The target is 2-(hydroxymethyl)glutarate dehydrogenase from Alphaproteobacteria.

Target sequence: MLRISEPAKLNCECPLNFFSVNRPLPRRPFSLWTVSTAIHRVGDAPGKGQTVKACLQTLFGSIFSATLEESVLAAKAGVKDENLLEVCSTSGAGCGCTNTSLENIIDRKFENTGSGIGIMHKDLTISLDLAEEQGVPMHTASSAMQIFHAGKAKLPGGDNWACTRVIEDTVGAELHR

Starting minibinder sequence: SMEVEIVAYEGFRFLDESTEDSLDAAVERIRELQSQGATSIFISSDDPNWDELDELIQERLAQ

Co-folded model of the target and the binder:
Amino acid sequence: MLRISEPAKLNCECPLNFFSVNRPLPRRPFSLWTVSTAIHRVGDAPGKGQTVKACLQTLFGSIFSATLEESVLAAKAGVKDENLLEVCSTSGAGCGCTNTSLENIIDRKFENTGSGIGIMHKDLTISLDLAEEQGVPMHTASSAMQIFHAGKAKLPGGDNWACTRVIEDTVGAELHR
Amino acid sequence: SMEVEIVAYEGFRFLDESTEDSLDAAVERIRELQSQGATSIFISSDDPNWDELDELIQERLAQ
């Protein structure tokens, strides 16, 4: 709402625009709500960014997987799905991954959200290969990969949280708003 | 010569990965990613002046 007042003529060619003779600036001059972008130095060699990405994708895949399982557990136990989302989002469990997953699950939005099963499956493969090369046991990520394996086989066009539908089918549940 | 690897995310969504071969190209790419809504950007480089390169990129972005 607040950003609709910006003048449309930032590139005005009129010379008087720039030397402030009689032209008042807008109350919010160049009200650029810059999205806060954290910029991180991650290494002294190319490829370290890809290594950090691999680590992040492992963590995201694990969080998605845990969220899907918890959502079905809560539904089977008689917790309203909206109540789980509300509690999750205001607790230490709340984050972009958990909140977005639960919202899409209860709204039954499983495709075309930009977070495809195929991408996560590919990235978990890359990350688990890295873990083997480095000698790091990956218990949680290995289990998460099985969820994405099943989701890819059953719902290849789905987003990450579509994997919930495989779990729902297995236990006879369905989450709703 | 110089290689600056840039990886960008918007929240949990991967946006892009690129490698730039100059300071100017790296700064321009980071600005472009910021305008696309990037919330996290990771940079790395094999430049022997890596510490100075990082500071120069940060200074240019602040302008």

None of the binders described here has been made or tested, and all structures and binding effects are computed predictions.

## Candidate 1: positions 12 and 44

The binder receives p.Phe12Tyr and p.Ser44Gln. Its loop residue Phe12 nestles among target Phe60, Phe64, Gly96, Cys97, Thr100 and Trp161, while Ser44, on strand 3, touches target Gly43 and hydrogen-bonds to the Ala45 backbone.

Per the model, the pair probably lowers affinity sharply, and the starting design remains the running best. No reliable binding mode emerges. A hydroxyl may suit the largely hydrophobic pocket poorly, or glutamine may crowd the target backbone.

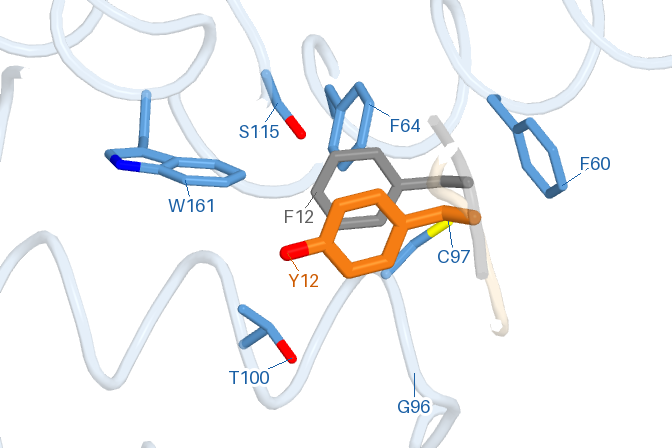
The p.Phe12Tyr change near target Phe60, Phe64 and Trp161, with the old side chain gray, the new one orange and target residues blue. The close-ups each come from a single predicted structure, whose polar contacts are dashed; some don't hold up in repeat predictions, and the text doesn't count them.

## Candidate 2: position 40

The change p.Ser40Thr alters a strand 3 residue that only grazes target Thr37 and Ala38.

Versus the running best, this candidate is predicted to bind better, and it is carried forward. Thr40 also brushes target His40, while binder Glu5 loses some contacts. The interface hardly explains the gain, though threonine's preference for β-strands may steady the binder.

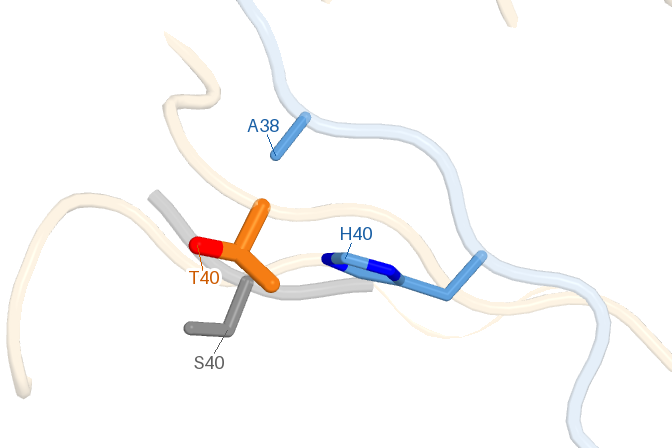
The p.Ser40Thr change beside target Ala38 and His40.

## Candidate 3: positions 42 and 45

Both p.Phe42Arg and p.Ser45Gly fall on strand 3. Binder Phe42 lies against target His40, Val42, Gly49, Val52 and Leu56, and Ser45 pairs its backbone with target Gly43.

For this variant, predicted binding deteriorates greatly, and it is discarded. The complex cannot be placed with confidence. Arginine brings charge to a mostly nonpolar patch and glycine may loosen the strand, so either could be responsible.

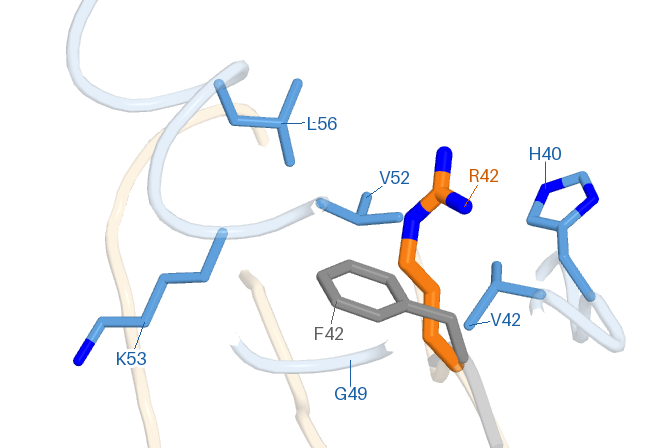
The p.Phe42Arg variant laid onto the earlier pose, near target Val42, Val52 and Leu56.

## Candidate 4: position 14

The change p.Phe14Leu replaces a strand 2 ring that rests on target Lys53.

With leucine in the binder, predicted affinity falls, so Phe14 stays. Leu14 still reaches Lys53, but binder Glu5 and Val7 lose contact with target Gly49. An aromatic face may better suit lysine's long chain and positive charge.

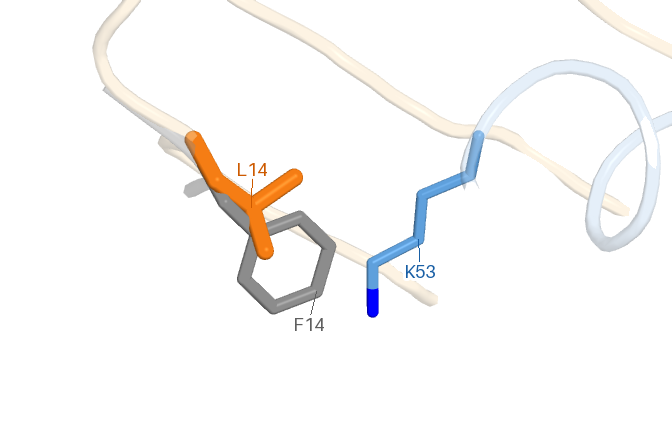
The p.Phe14Leu change beside target Lys53.

## Candidate 5: positions 10 and 50

This candidate combines p.Glu10Tyr and p.Trp50Tyr. Binder Glu10, on strand 1, has no lasting target contact, whereas Trp50, on helix 2, leans on target Arg41 and Asp44.

The prediction places it level with the running best, and neither change is kept. Tyr10 still finds no steady partner. Tyr50 preserves the packing and hydrogen-bonds to the backbone of target Val42 and Gly43, suggesting that another aromatic can serve here.

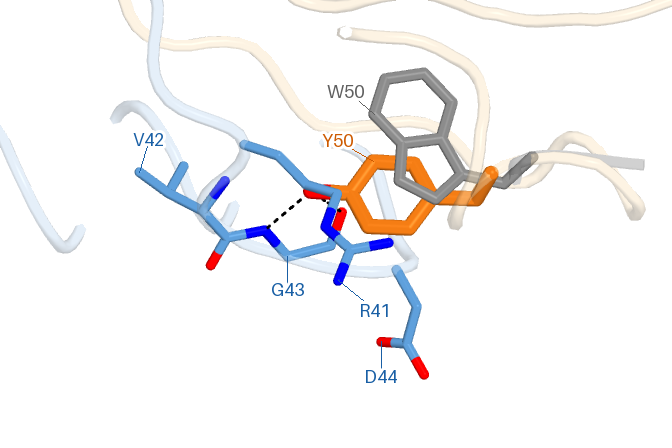
The p.Trp50Tyr change near target Arg41 and Asp44, with the old binder laid onto the new pose.

## Candidate 6: positions 42 and 46

Here p.Phe42Val shrinks the binder side chain on the target's Val42, Val52 and Leu56 patch, and p.Asp46Trp enlarges a loop residue touching target Pro46.

The model suggests a steep loss of affinity, and the pair is dropped. Binder Val42 reaches only target Val42, while Trp46 covers target Ala45 and Pro46. An underfilled patch is a plausible cause, although the changes are not separated.

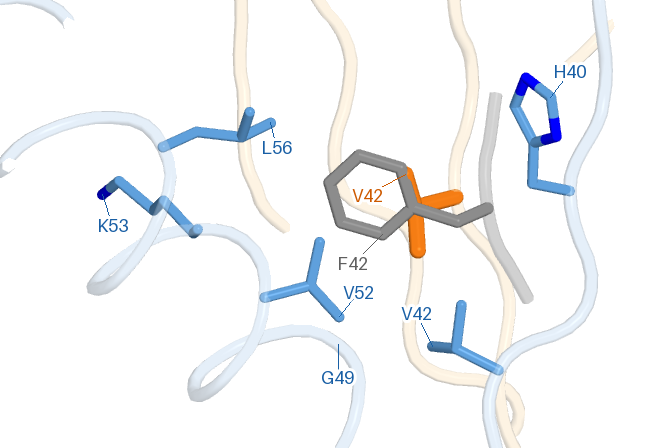
The p.Phe42Val change near target Val42, Val52 and Leu56.

## Candidate 7: positions 54 and 58

The changes p.Asp54Glu and p.Gln58Arg lie on helix 2. Binder Asp54 sits against target Arg41, and Gln58 scarcely reaches target Ile39.

This candidate is expected to bind better and becomes the running best. Glu54 forms a salt bridge with Arg41, while Arg58 lies against Ile39 and hydrogen-bonds to its backbone. Longer side chains appear to span the gap to the target strand, though their separate contributions are unknown.

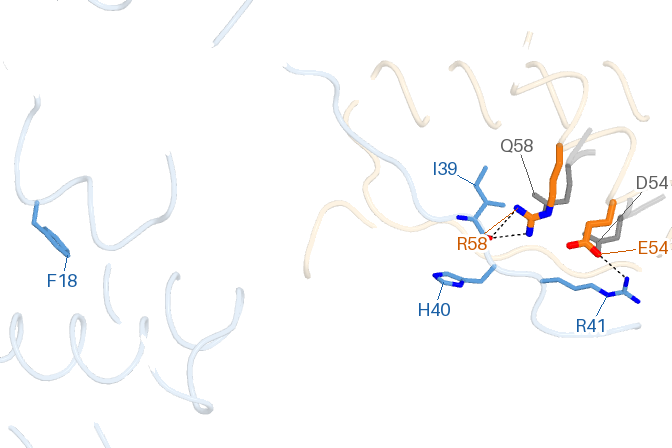
The p.Asp54Glu and p.Gln58Arg changes near target Ile39 and Arg41.

## Candidate 8: positions 3 and 44

The next changes are p.Glu3Arg and p.Ser44Ala. Binder Glu3, in a loop, skims target Pro46, and Ser44 contacts target Gly43 and the Ala45 backbone.

For this variant, binding probably improves according to the model, and both changes are retained. Arg3 settles against Pro46, and Ala44 keeps the Gly43 contact without the hydrogen bond. Better coverage of the proline, or removal of a hydroxyl from a close fit, could explain the gain.

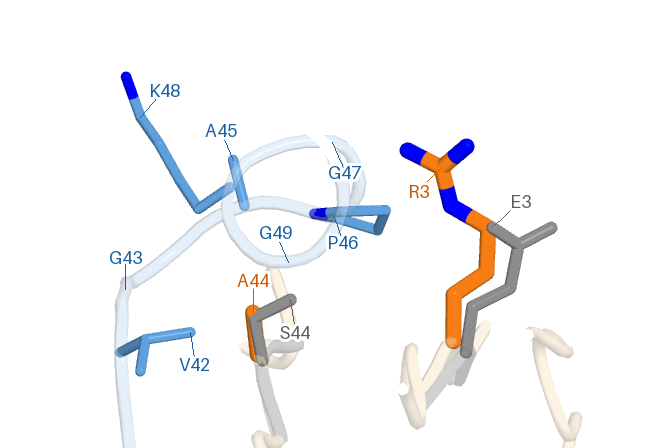
The p.Glu3Arg and p.Ser44Ala changes near target Gly43, Ala45 and Pro46.

## Candidate 9: positions 44 and 45

The change p.Ala44Ser restores serine against target Gly43, and p.Ser45Thr branches a binder residue whose backbone pairs with target Gly43 and Ala45.

When both enter the binder, computed affinity falls steeply, and they are rejected. Ser44 regains its hydrogen bond and Thr45 keeps the pairing, while binder Glu5 loses its bond to the target Lys48 backbone. Crowding along this loop is possible, but the contacts do not account for so large a loss.

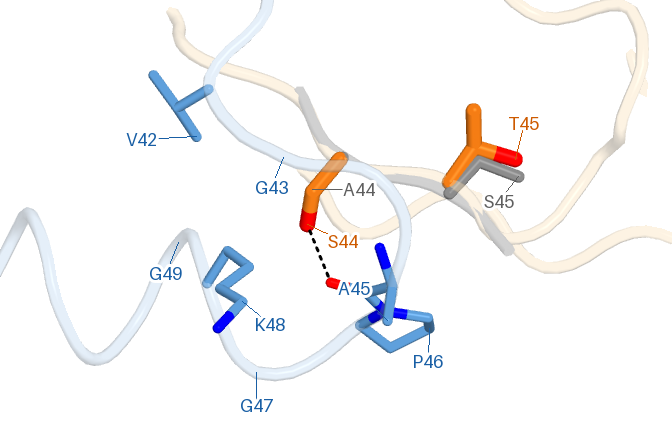
The p.Ala44Ser and p.Ser45Thr changes near target Gly43 and Ala45.

## Candidate 10: positions 50 and 54

This candidate carries p.Trp50Tyr and p.Glu54Ile. Binder Trp50 contacts target Arg41, Asp44 and the Gly43 backbone, and Glu54 forms a salt bridge with Arg41.

Modelled binding falls below that of the running best, which stands. Both new residues touch Arg41, but the salt bridge and the Gly43 hydrogen bond disappear. Since tyrosine was tolerated in candidate 5, albeit in another background, the missing charge is the likelier cause.

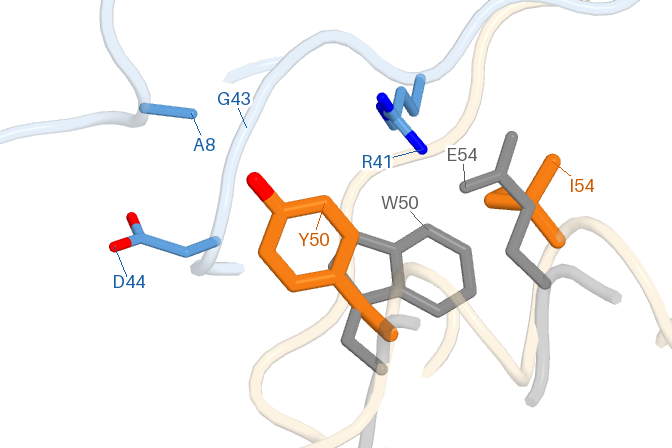
The p.Trp50Tyr and p.Glu54Ile changes near target Arg41, with the old binder laid onto the new pose.

## Candidate 11: positions 5 and 43

The changes are p.Glu5Ile and p.Ile43Val. Binder Glu5, on strand 1, hydrogen-bonds to the target backbone from Gly47 to Gln50. Binder Ile43 touches target Ile39 and Arg41 and pairs with the His40 and Val42 backbone.

Per the model, affinity probably drops substantially, and neither change is adopted. Ile5 touches target Pro46 and Gln50 but offers no side-chain hydrogen bonds, and Val43 loses Ile39. The carboxylate plausibly matters because backbone amides at the start of a helix need acceptors.

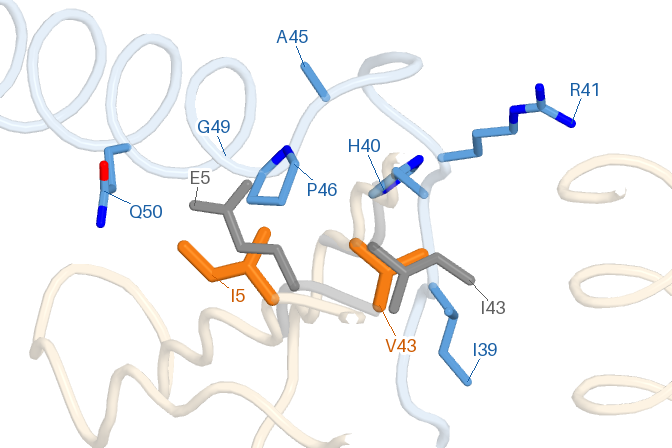
The p.Glu5Ile and p.Ile43Val changes near target Ile39, Arg41, Pro46 and Gln50.

## Candidate 12: positions 3 and 50

Here p.Arg3Ser shortens the binder residue on target Pro46, and p.Trp50Glu replaces the ring against target Arg41 and Asp44.

Versus the running best, the pair is predicted to bind worse and is set aside. Ser3 only grazes Pro46. Glu50 contacts Arg41, but binder Asp51 and Glu54 lose their salt bridges to it. The ring may help position this arginine, though reduced Pro46 coverage could also contribute.

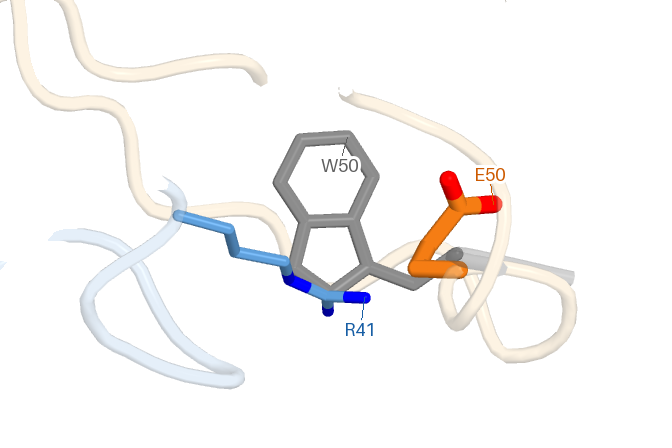
The p.Trp50Glu change beside target Arg41, with the old binder laid onto the new pose.

## Candidate 13: positions 7 and 14

The changes p.Val7Phe and p.Phe14Met affect binder Val7, on strand 1 against target Gly49, and Phe14, against target Lys53.

Predicted binding deteriorates markedly, leaving the running best unchanged. Phe7 extends to target Gln50 and Lys53, and Met14 still touches Lys53. However, the binder shifts, and its Arg3 and Glu5 lose contacts with target Pro46 and Gly47. Bulk at position 7 may displace it, or the missing ring at 14 may weaken its hold.

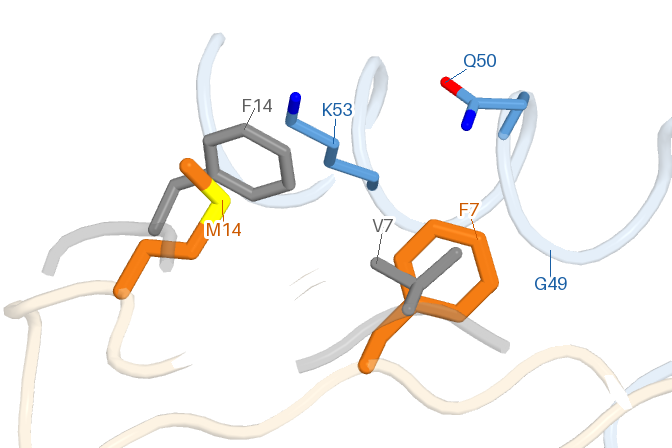
The p.Val7Phe and p.Phe14Met changes near target Gly49, Gln50 and Lys53.

## Candidate 14: position 14

The single change p.Phe14Trp enlarges the binder ring on target Lys53.

With tryptophan in place, predicted affinity holds, and Phe14 is retained. Trp14 keeps the contact, while binder Glu17 trades target Gln50 for a salt bridge with Lys53. Alongside the leucine result, this suggests a preference for aromatics, with no benefit from extra size.

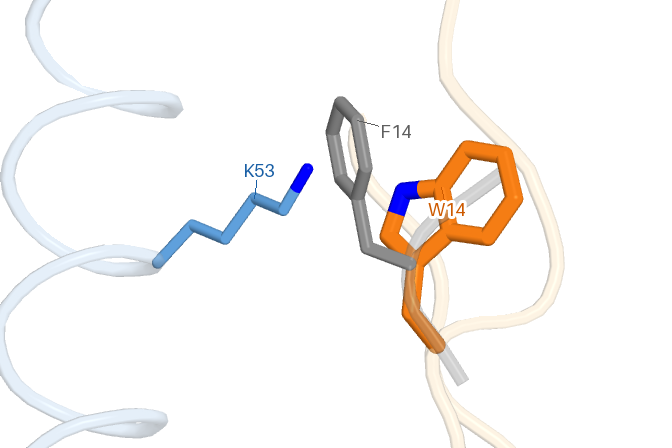
The p.Phe14Trp change beside target Lys53.

## Candidate 15: positions 12 and 42

This candidate joins p.Phe12Asn and p.Phe42Leu. Binder Phe12 fills the target pocket around Phe60, Phe64 and Trp161, and Phe42 contacts target Val42, Val52, Lys53 and Leu56.

The computed result lies below the running best, and both phenylalanines stay. Asn12 touches only Phe60, and Leu42 gains target His40 but loses Lys53 and Leu56. Reduced hydrophobic burial at either site could explain the decline.

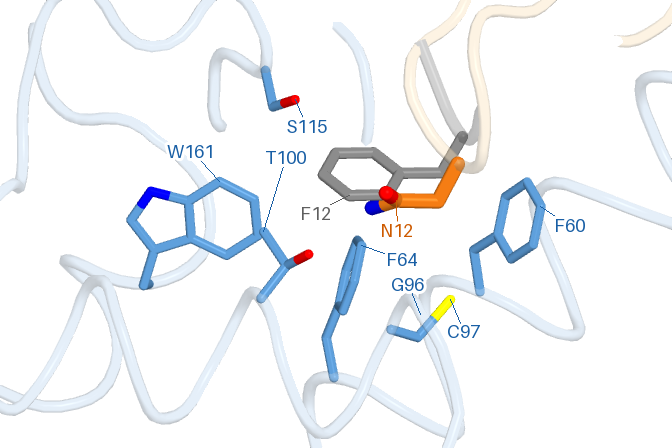
The p.Phe12Asn change near target Phe60, Phe64 and Trp161.

## Candidate 16: position 41

The change p.Ile41Leu alters a strand 3 residue that touches target Thr37 and pairs with the Ala38 and His40 backbone.

Per the model, it probably leaves affinity about the same, and it is not carried forward. Leu41 keeps these contacts and adds target Ile39. The backbone pairing may matter more here than the exact aliphatic shape.

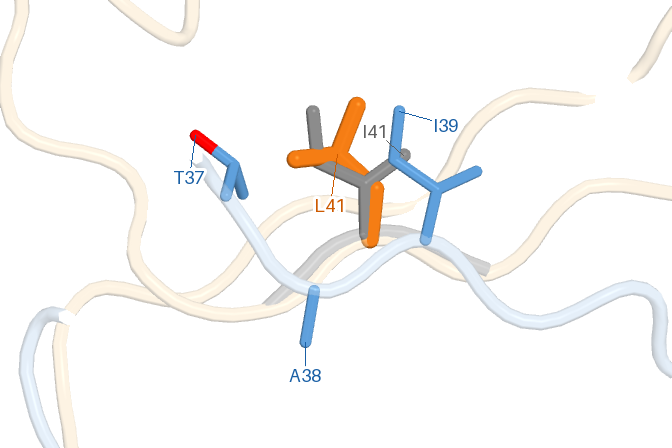
The p.Ile41Leu change near target Thr37 and Ile39, with the old binder laid onto the new pose.

## Candidate 17: positions 14 and 38

Here p.Phe14Trp, facing target Lys53, accompanies p.Ala38Leu, at a binder loop residue whose backbone hydrogen-bonds to target Thr37.

The pair is expected to bind worse than the running best and is not kept. Trp14 remains on Lys53, while Leu38 touches target Ser36 and loses the Thr37 bond. Because tryptophan alone was neutral, leucine is the likely cause, perhaps by displacing the loop.

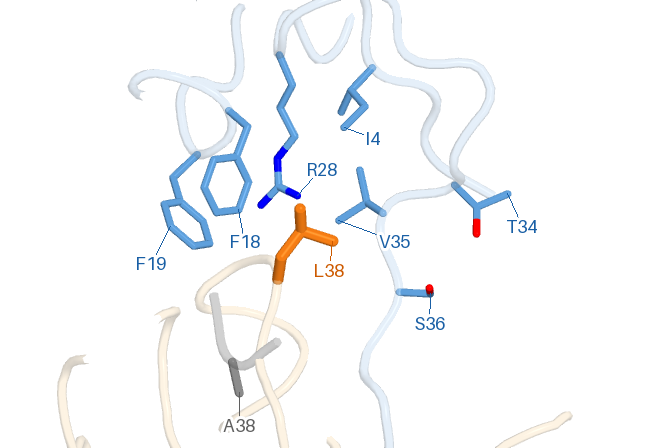
The p.Ala38Leu change near target Val35 and Ser36, with the old binder laid onto the new pose.

## What the predictions favor

The best design overall is candidate 8, which carries p.Glu3Arg, p.Ser40Thr, p.Ser44Ala, p.Asp54Glu and p.Gln58Arg. It is predicted to bind far better than the starting design, with a confidently modelled interface.

Final sequence: SMRVEIVAYEGFRFLDESTEDSLDAAVERIRELQSQGATTIFIASDDPNWDELEELIRERLAQ

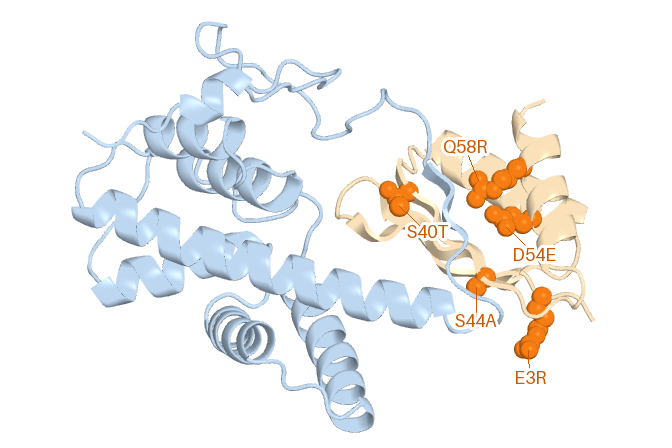
The final complex, with the target pale blue, the binder pale orange and side chains that differ from the start as orange spheres.

The predictions favor a binder whose strand 3 pairs with the target backbone between Ala38 and Ala45, with threonine at binder position 40, an aliphatic residue at 41 and small residues at 38, 44 and 45. On the target's helical surface, they favor phenylalanine at binder position 12 for the Phe60, Phe64 and Trp161 pocket, phenylalanine at 42 for Val52 and Leu56, and an aromatic at 14 for Lys53.

Around the target's Pro46 to Gln50 segment, the preferred binder residues are a long Arg3, a hydrogen-bond-accepting Glu5 and a compact Val7. On binder helix 2, an aromatic at 50 and acidic residues at 51 and 54 suit target Arg41, while Arg58 reaches target Ile39.

Many of these preferences rest on paired changes and remain inferences. With that limit, the predictions argue against smaller or polar replacements at binder positions 12 and 42, nonaromatic residues at 14 and 50, loss of the carboxylates at 5 and 54, and added bulk at 7, 38, 44 or 45.